User: The target is a bacterial EVE domain-containing protein.

Target sequence: MNINKSYWLLKTEPNEYSWDNLTQETEAIWDGVRAPAAIKNIKQMKPGDLAFIYHTGKERNIIGIAEITSLPYLNPDNNELVFKLIALEKLPKAVTLKQIKESGMFVDWDLVRLPRLSVVPVDTKQWETILKWSKT

Starting nanobody, numbered sequentially along the chain: EVQLQESGGGLVQAGGSLRLSCAASGRTFIIPVVGWFRQAPGKEREFVAEIWLVLGDTYYADSVKGRFTISRDNAKNTVYLQMNSLKPEDTAVYYCAAQGEASLKYGYWGQGTQVTVSS

Predicted starting complex, target first:
């Protein structure tokens, strides 16, 4: 049986909720996602999936890696679809949107094509390429 | 948890060849990077080669370029180090190591295999 693991990118405005905020929690709840395309992506998440944390605004970069720790569920307080995650590791060097765009390797990736999508699927080549760049 | 087991070390004359194998066992996640390191007595462990298992990219220390080739067989969860034109200065314990997909440093290490190159 093959183990399927998915990779994601999660956008957040760092002035509202940063990588540093995430690292200070034992386990965080990711909320505030309402767009239908992002909800569709959340519904595919499984515990053990990995996610890049992307800071929006002026930073526009991938800053760290988190692990998804729950299935998606409805928050009983407001019926919002949410999930749990933990911070794993900050990238040695942040990988910028500028670098991603200028490489020409990612033109079909939803981070590039769909700037408003806040939960973005990442394929294995994209994941490894970004990891490689973060080390150099 | 990932476990790494090296094999293929031994004694060889200068100019000879050896092939090291690193078998990975364990579960649950794709290993993106496997590398080989070596440590001679009284020296610091040094990088030899690495391979990115999805991308296929390879990188080598300058001291081994053109002589060593790292390769993979993903179906067997095995990485190989083909060592040609061996020199006495290649004598060392060779370690296989792996990075996890969320760990950006080599966190999984084998026990090592001795390679001895006689003149």
């Amino acid at each position: 049986m093959n183990i399927n693991k998915s990779y994601w990118l999660l956008k957040t405005e760092p002035n509202e909720y940063s990588w540093d905020n995430l690292t200070q929690e034992t386990e965080a709840i990711w909320d505030g996602v309402r767009a239908p395309a992002a909800i569709k992506n959340i519904k595919q998440m499984k515990p053990g999936d990995l996610a890049f944390i992307y800071h929006t605004g002026k930073e526009r970069n991938i800053i760290g890696i988190a692990e998804i720790t729950s299935l998606p569920y409805l928050n009983p307080d407001n019926n919002e679809l949410v999930f749990k995650l933990i911070a794993l590791e900050k990238l040695p060097k942040a990988v910028t949107l500028k670098q991603i765009k200028e490489s020409g390797m990612f033109v079909d990736w939803d981070l590039v094509r769909l700037p408003r999508l806040s939960v973005v699927p990442v394929d294995t080549k994209q994941w490894e390429t970004i990891l490689k760049w973060s080390k150099t | 948890e990932v476990q790494l087991q090296e094999s293929g070390g031994g004694l060889v004359q200068a100019g000879g060849s050896l092939r090291l194998s690193c078998a990975a066992s364990g579960r649950t996640f794709i290993i993106p990077v496997v590398g080989w390191f070596r440590q001679a007595p009284g020296k610091e462990r040094e990088f030899v080669a690495e391979i990115w298992l999805v991308l296929g990219d390879t990188y080598y220390a300058d001291s081994v370029k053109g002589r060593f080739t790292i390769s993979r067989d993903n179906a067997k969860n095995t990485v190989y180090l083909q060592m040609n034109s061996l020199k006495p200065e290649d004598t060392a314990v060779y370690y296989c190591a792996a990075q996890g997909e969320a760990s950006l440093k080599y966190g999984y290490w084998g026990q090592g295999t001795q390679v001895t190159v006689s003149s």

The structures and binding effects discussed here may be plausible, but all are computed rather than measured.

What does Val54→Asn do in the nanobody's CDR2?

Model: Val54 rests against Thr124, Lys125 and Glu128 on a target helix, with a backbone hydrogen bond to Glu128. Predicted affinity decreases sharply, and the variant has no reliable pose. A polar amide probably suits the carbon-rich parts of these side chains less well than valine does.

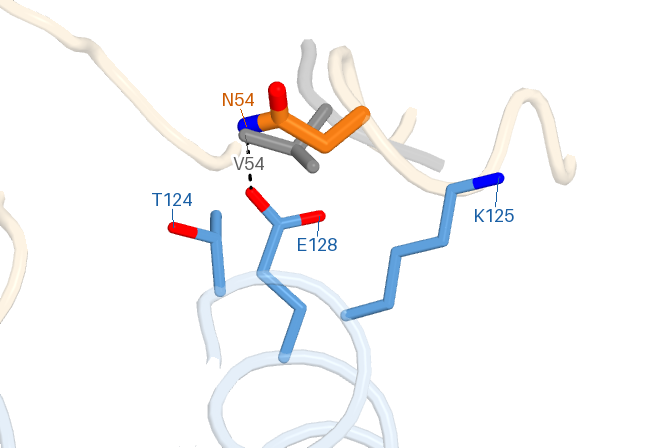
Val54→Asn beside target Thr124, Lys125 and Glu128, with the old side chain gray, the new one orange and target residues blue. Throughout, dashed lines are the polar contacts of just the one model drawn; the text counts only contacts that most of the models share.

User: What about Leu55→Met, Gln99→Leu and Ser103→Arg together?

Model: In CDR2, Leu55 lies against target Lys125 and Glu128, making a backbone hydrogen bond to the latter. In CDR3, Gln99 hydrogen-bonds to target Lys135, and Ser103 grazes target Glu89. Predicted affinity decreases, with no settled placement. Leucine cannot make glutamine's side-chain hydrogen bond, though any of the three substitutions could be responsible.

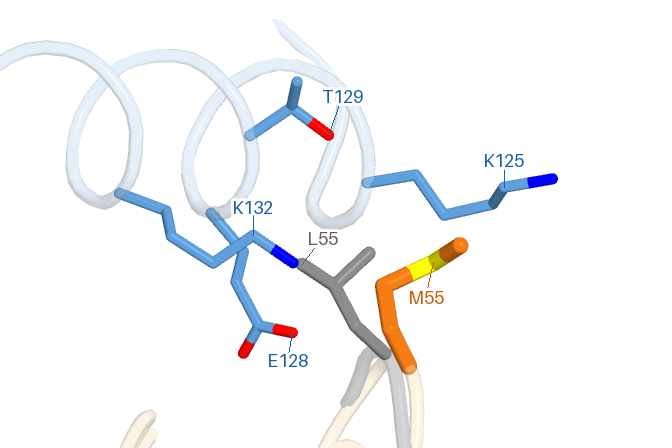
Leu55→Met with target Lys125, Glu128, Thr129 and Lys132.

User: And Trp52→Arg, Leu53→Arg and Asp57→Trp, all in CDR2?

Model: Trp52 covers target Glu128, Leu131, Lys132 and Lys135. Leu53 only brushes Glu128, while Asp57 forms a salt bridge with Lys132. The combination decreases predicted affinity and leaves the pose uncertain. Adding two positive charges and removing a negative one plausibly works against this lysine-rich helix.

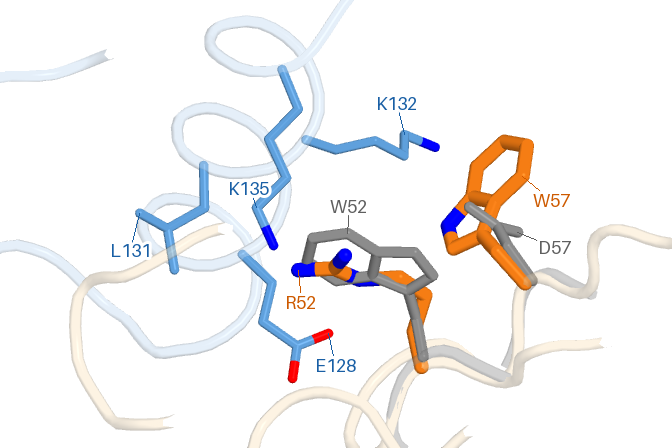
Trp52→Arg and Asp57→Trp, overlaid on the earlier pose, with target Glu128, Leu131, Lys132 and Lys135.

User: How does Leu55→Tyr fare alone?

Model: It replaces the leucine lying on target Lys125 and Glu128. There is a large decrease in predicted affinity, and no dependable complex emerges. The rigid ring may be too bulky to sit there while the loop keeps its backbone bond to Glu128.

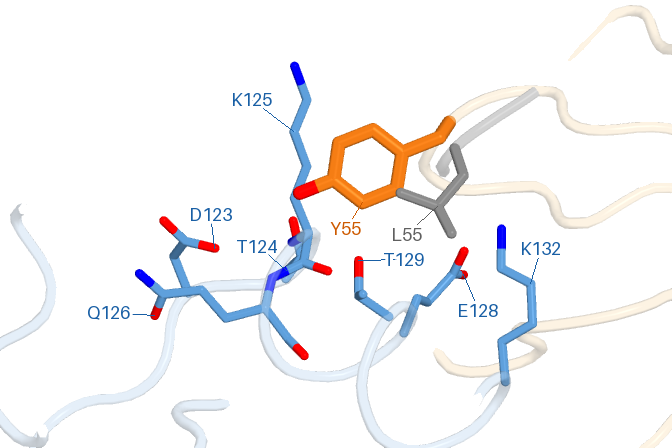
Leu55→Tyr, overlaid on the earlier pose, with target Lys125, Glu128, Lys132 and neighbors.

User: Suppose we combine Trp52→Tyr, Leu55→Trp and Glu101→Ala.

Model: Trp52 and Leu55 both lean on the target helix. Glu101, in CDR3, makes a salt bridge with target Lys5, a hydrogen bond to Tyr7 and a backbone bond to Trp127, and also touches Leu50. Predicted affinity decreases steeply, without a trustworthy pose. Losing the carboxylate and putting another ring at 55 are both plausible causes.

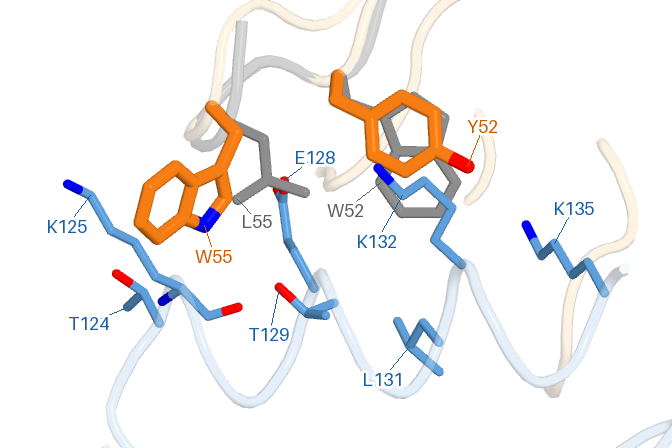
Leu55→Trp and Trp52→Tyr, overlaid on the earlier pose, with target Lys125, Glu128, Leu131, Lys132 and Lys135.

User: What happens with Ser103→Lys?

Model: Ser103 has only a glancing contact with target Glu89. The substitution greatly decreases predicted affinity, and the binder cannot be placed reliably. That slight contact does not explain the loss, although a long, positive side chain might be repelled by target lysines nearby.

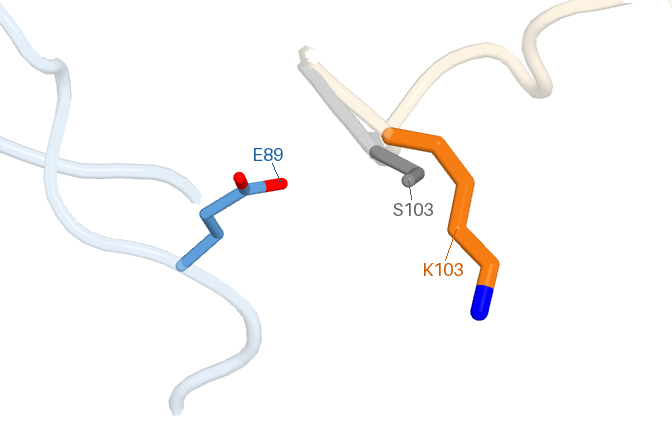
Ser103→Lys with target Glu89.

User: And Val54→Ile?

Model: This alters the valine resting on target Thr124, Lys125 and Glu128. Predicted affinity is essentially unchanged, so the starting design remains the current lead. Isoleucine keeps all those contacts and the backbone bond. Set beside asparagine, it suggests that a branched, nonpolar side chain suits this spot.

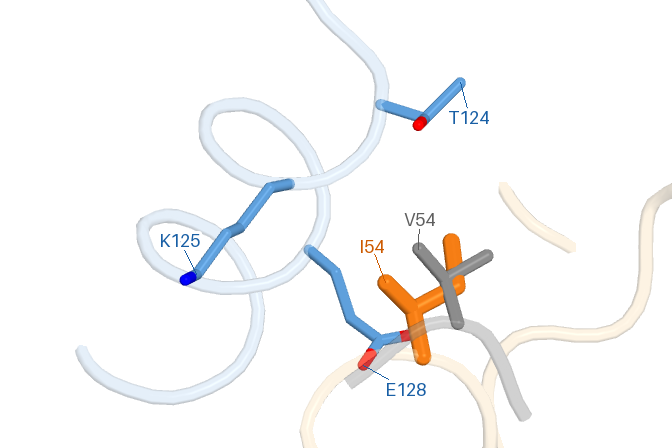
Val54→Ile with target Thr124, Lys125 and Glu128.

User: What of Leu53→Phe, Tyr59→Leu and Ser103→Arg?

Model: Leu53 and Ser103 just reach target Glu128 and Glu89, respectively, while Tyr59 in CDR2 hydrogen-bonds to target Lys132. Together they decrease predicted affinity, leaving the binding geometry unresolved. The missing tyrosine hydroxyl could matter, as could another positive residue at 103.

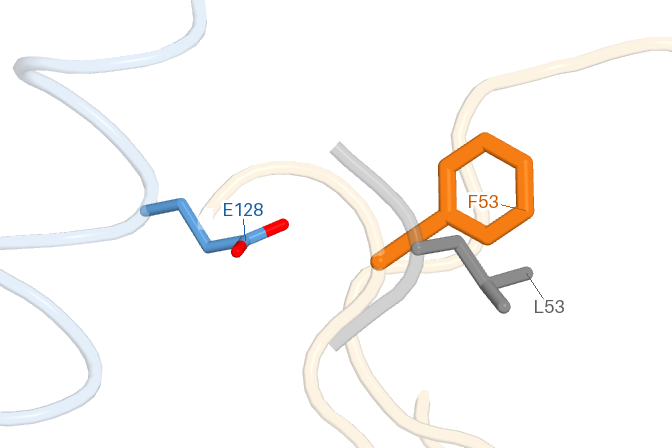
Leu53→Phe with target Glu128.

User: How about Pro32→Met, Ser103→Arg and Leu104→Ile?

Model: Pro32, in CDR1, sits against target Glu128, and Ser103 skims target Glu89. Leu104 makes a backbone hydrogen bond to Glu89 and nestles among target Leu91, Pro92, Leu131 and Lys135. Predicted affinity decreases, and no convincing pose appears. Arg103 is again a suspect, but it is never tested alone.

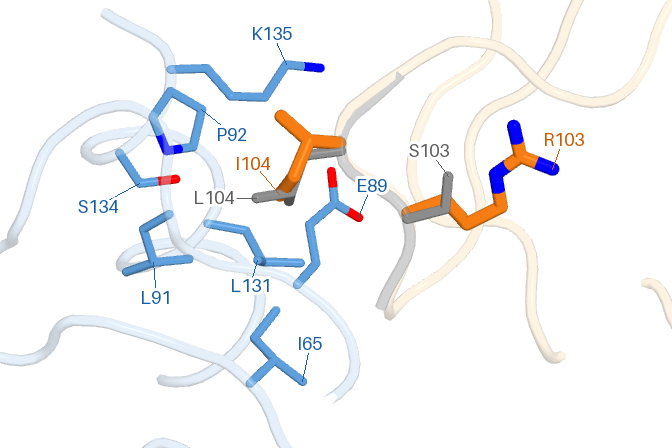
Leu104→Ile and Ser103→Arg with target Glu89, Leu91, Pro92, Leu131 and Lys135.

User: And Phe29→Tyr, Pro32→His and Trp52→Met?

Model: Phe29, in CDR1, scarcely meets target Lys5. Pro32 touches target Glu128, and Trp52 spans the helix from there to Lys135. The result is a decrease in predicted affinity, with the placement in doubt. Methionine may fail to replace tryptophan's broad surface, or histidine may crowd Glu128.

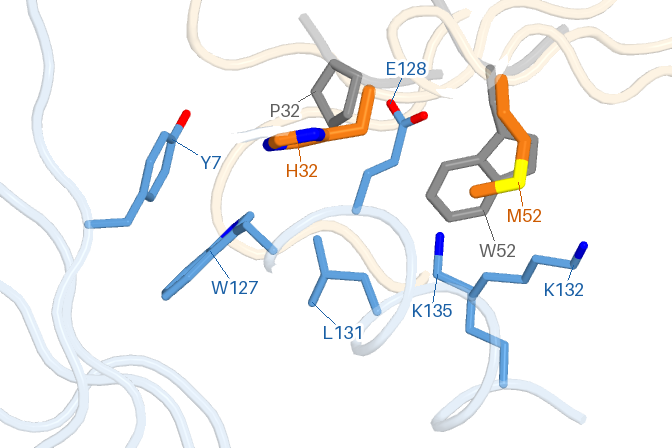
Trp52→Met and Pro32→His with target Glu128, Leu131, Lys132 and Lys135.

User: What does Thr28→Leu do?

Model: Thr28, in CDR1, lightly brushes target Ile3 and Lys5. Predicted affinity holds about steady, and the current lead stays. Leucine makes only faint contact with target Met1, Asn2 and Ile3, so this position probably contributes little.

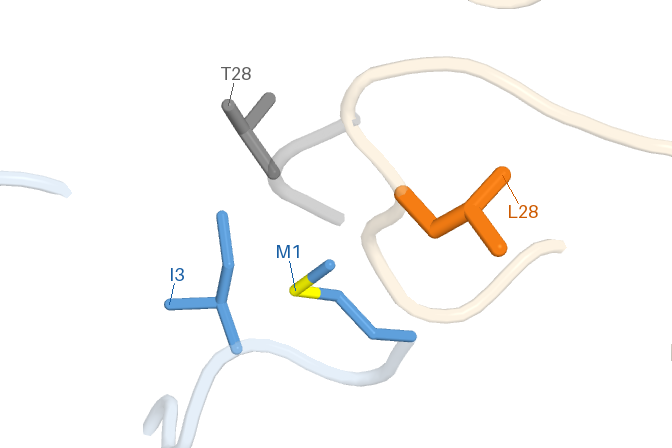
Thr28→Leu with target Met1 and Ile3.

User: And Pro32→Gly?

Model: This removes the ring pressed against target Glu128. Predicted affinity increases, and the variant becomes the current lead. Gly32 makes a backbone hydrogen bond to Glu128, and the binder's Ile31 now settles against target Thr124, Trp127 and Glu128. Glycine has the backbone NH that proline lacks, and its small size and flexibility probably let CDR1 draw closer.

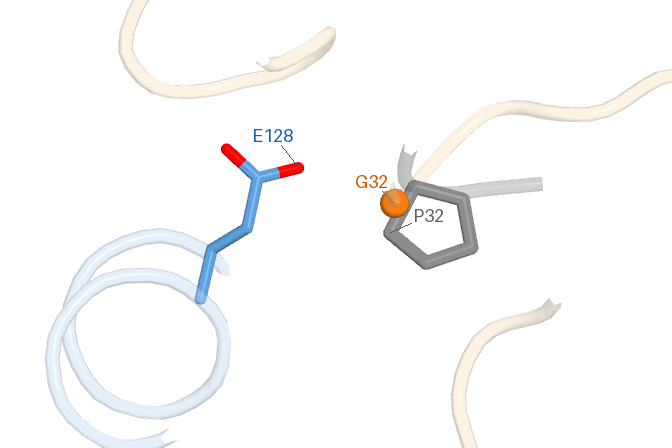
Pro32→Gly with target Glu128.

User: With Gly32 in place, what about Asp57→Gly, Glu101→Pro and Ser103→Thr?

Model: Asp57 and Glu101 form salt bridges with target Lys132 and Lys5, respectively. Glu101 also bonds to target Tyr7 and Trp127, while Ser103 grazes target Glu89. Predicted affinity decreases markedly, and the pose becomes unreliable. Both salt bridges are ruled out, and proline may distort CDR3, though the effects cannot be separated.

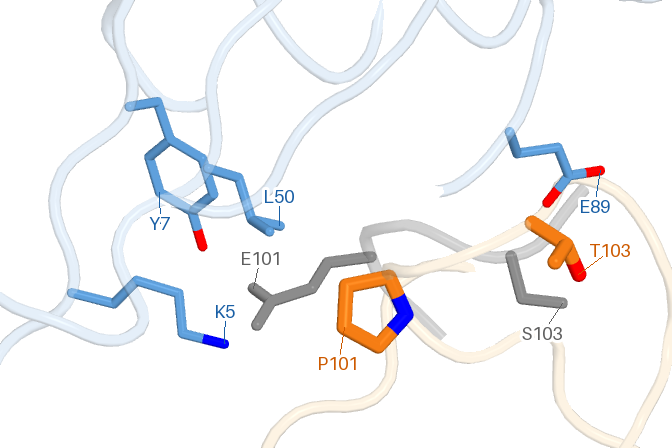
Glu101→Pro and Ser103→Thr, overlaid on the earlier pose, with target Lys5, Tyr7, Leu50 and Glu89.

User: How do Leu55→Phe, Tyr59→His and Ala102→Val fare?

Model: In the current lead, Leu55 contacts target Lys125, Glu128 and Lys132. Tyr59 leans on Lys132 and hydrogen-bonds to it, and Ala102 in CDR3 touches target Leu50. A large decrease in predicted affinity follows, with no credible pose. That fits the trouble with rings at 55, although the other substitutions may contribute.

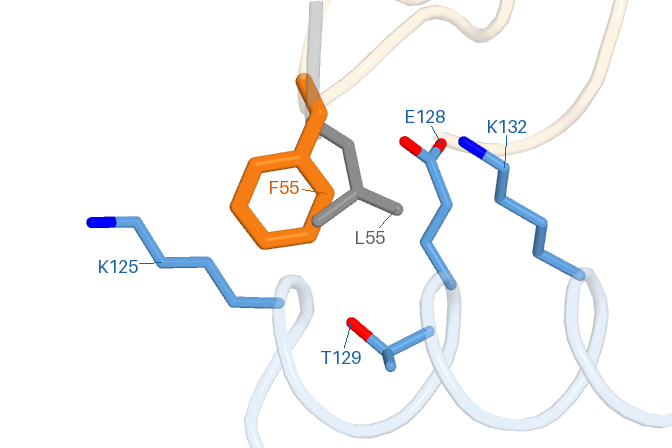
Leu55→Phe with target Lys125, Glu128, Thr129 and Lys132.

User: What about Ala102→Tyr, Leu104→Asn and Gly107→Asn, all in CDR3?

Model: Ala102 touches target Leu50. Leu104 contacts target Glu89, Leu91, Pro92 and Leu131, with a backbone bond to Glu89, and Gly107 has no lasting contact. Predicted affinity increases, making this the current lead, with Gly32 retained.

Tyr102 reaches target Ile65 and Leu88 in place of Leu50. Asn104 keeps only the Pro92 contact, Asn107 has no persistent partner, and the binder's Ser103 gains a backbone hydrogen bond to target Lys135. Covering nonpolar strand residues with a ring may outweigh the lost leucine contacts, but no substitution can be credited alone.

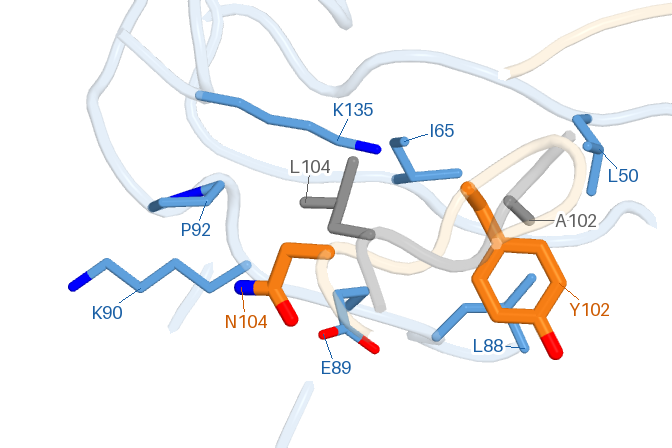
Leu104→Asn and Ala102→Tyr with target Leu50, Ile65, Leu88, Glu89 and Pro92.

User: From there, what does Asn104→Pro do?

Model: Asn104 rests on target Pro92. Proline in its place decreases predicted affinity, so asparagine stays. Pro104 touches both Glu89 and Pro92 of the target, so the contacts do not explain the decline. Its constrained backbone may strain the loop.

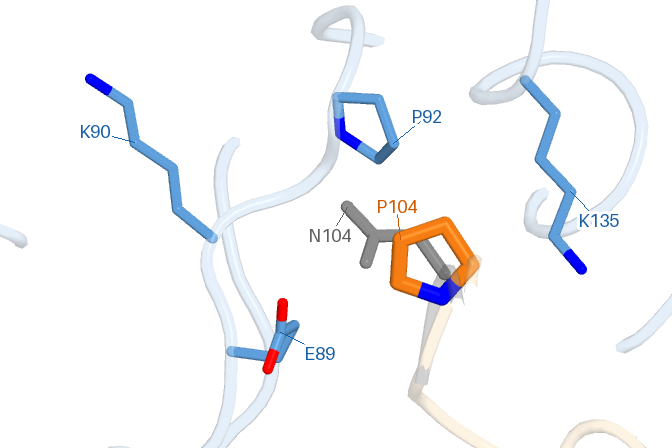
Asn104→Pro with target Glu89, Lys90, Pro92 and Lys135.

User: And Gly32→Tyr, Val54→Trp and Gln99→Tyr?

Model: Gly32 and Val54 both make backbone hydrogen bonds to target Glu128, and Val54 also touches Thr124 and Lys125. Gln99 bonds to target Lys135. Predicted affinity decreases substantially, and no pose is well supported. Three large rings probably crowd the helix, though their individual effects are unknown.

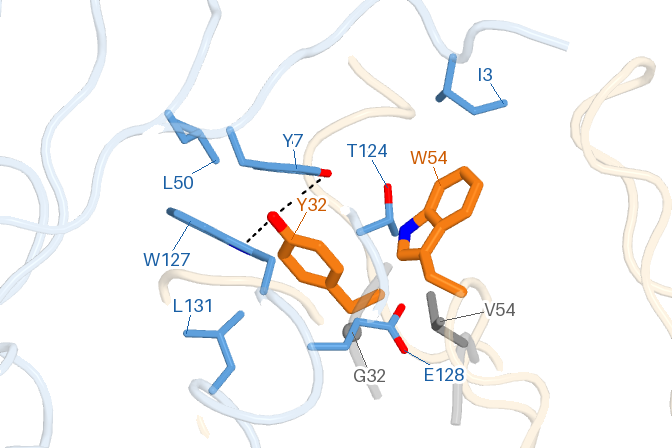
Val54→Trp and Gly32→Tyr with target Tyr7, Thr124, Trp127, Glu128 and Leu131.

User: Which design comes out best overall?

Model: It is the one carrying Pro32→Gly, Ala102→Tyr, Leu104→Asn and Gly107→Asn. Its predicted affinity increases greatly over the start, though confidence in the modelled interface is only moderate.

Final sequence: EVQLQESGGGLVQAGGSLRLSCAASGRTFIIGVVGWFRQAPGKEREFVAEIWLVLGDTYYADSVKGRFTISRDNAKNTVYLQMNSLKPEDTAVYYCAAQGEYSNKYNYWGQGTQVTVSS

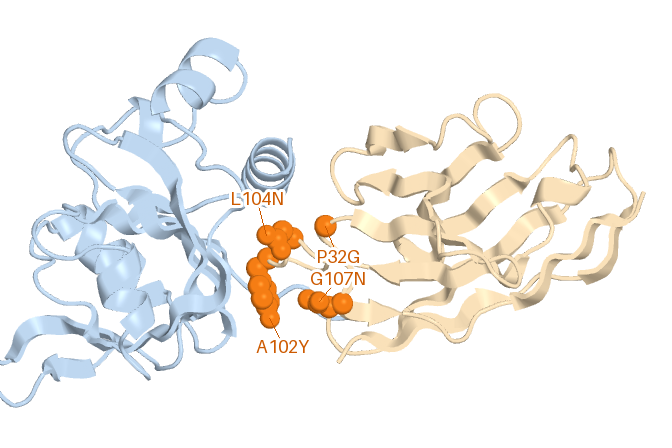
The final complex, with the target pale blue, the binder pale orange and the changed side chains as orange spheres.

User: What does this target want from a binder?

Model: The predictions favor a close fit around target Glu128, which makes hydrogen bonds with the binder's backbone at 32, 53, 54 and 55. That fit is served by glycine at binder position 32, valine or isoleucine at 54 and leucine at 55, with Ile31 and Trp52 covering the helix.

The target's lysines are met by acidic or polar binder groups: Asp57 and Tyr59 at Lys132, Glu101 at Lys5, and Gln99 and the Ser103 backbone at Lys135. The binder's Tyr102 covers target Ile65 and Leu88. Support for these residues and Trp52 comes only from contacts and combined substitutions.

In the binder, the predictions most directly disfavor asparagine at 54, tyrosine at 55, lysine at 103 and proline at 32 or 104. More tentatively, they argue against any ring at 55, arginine at 103 and giving up either salt bridge.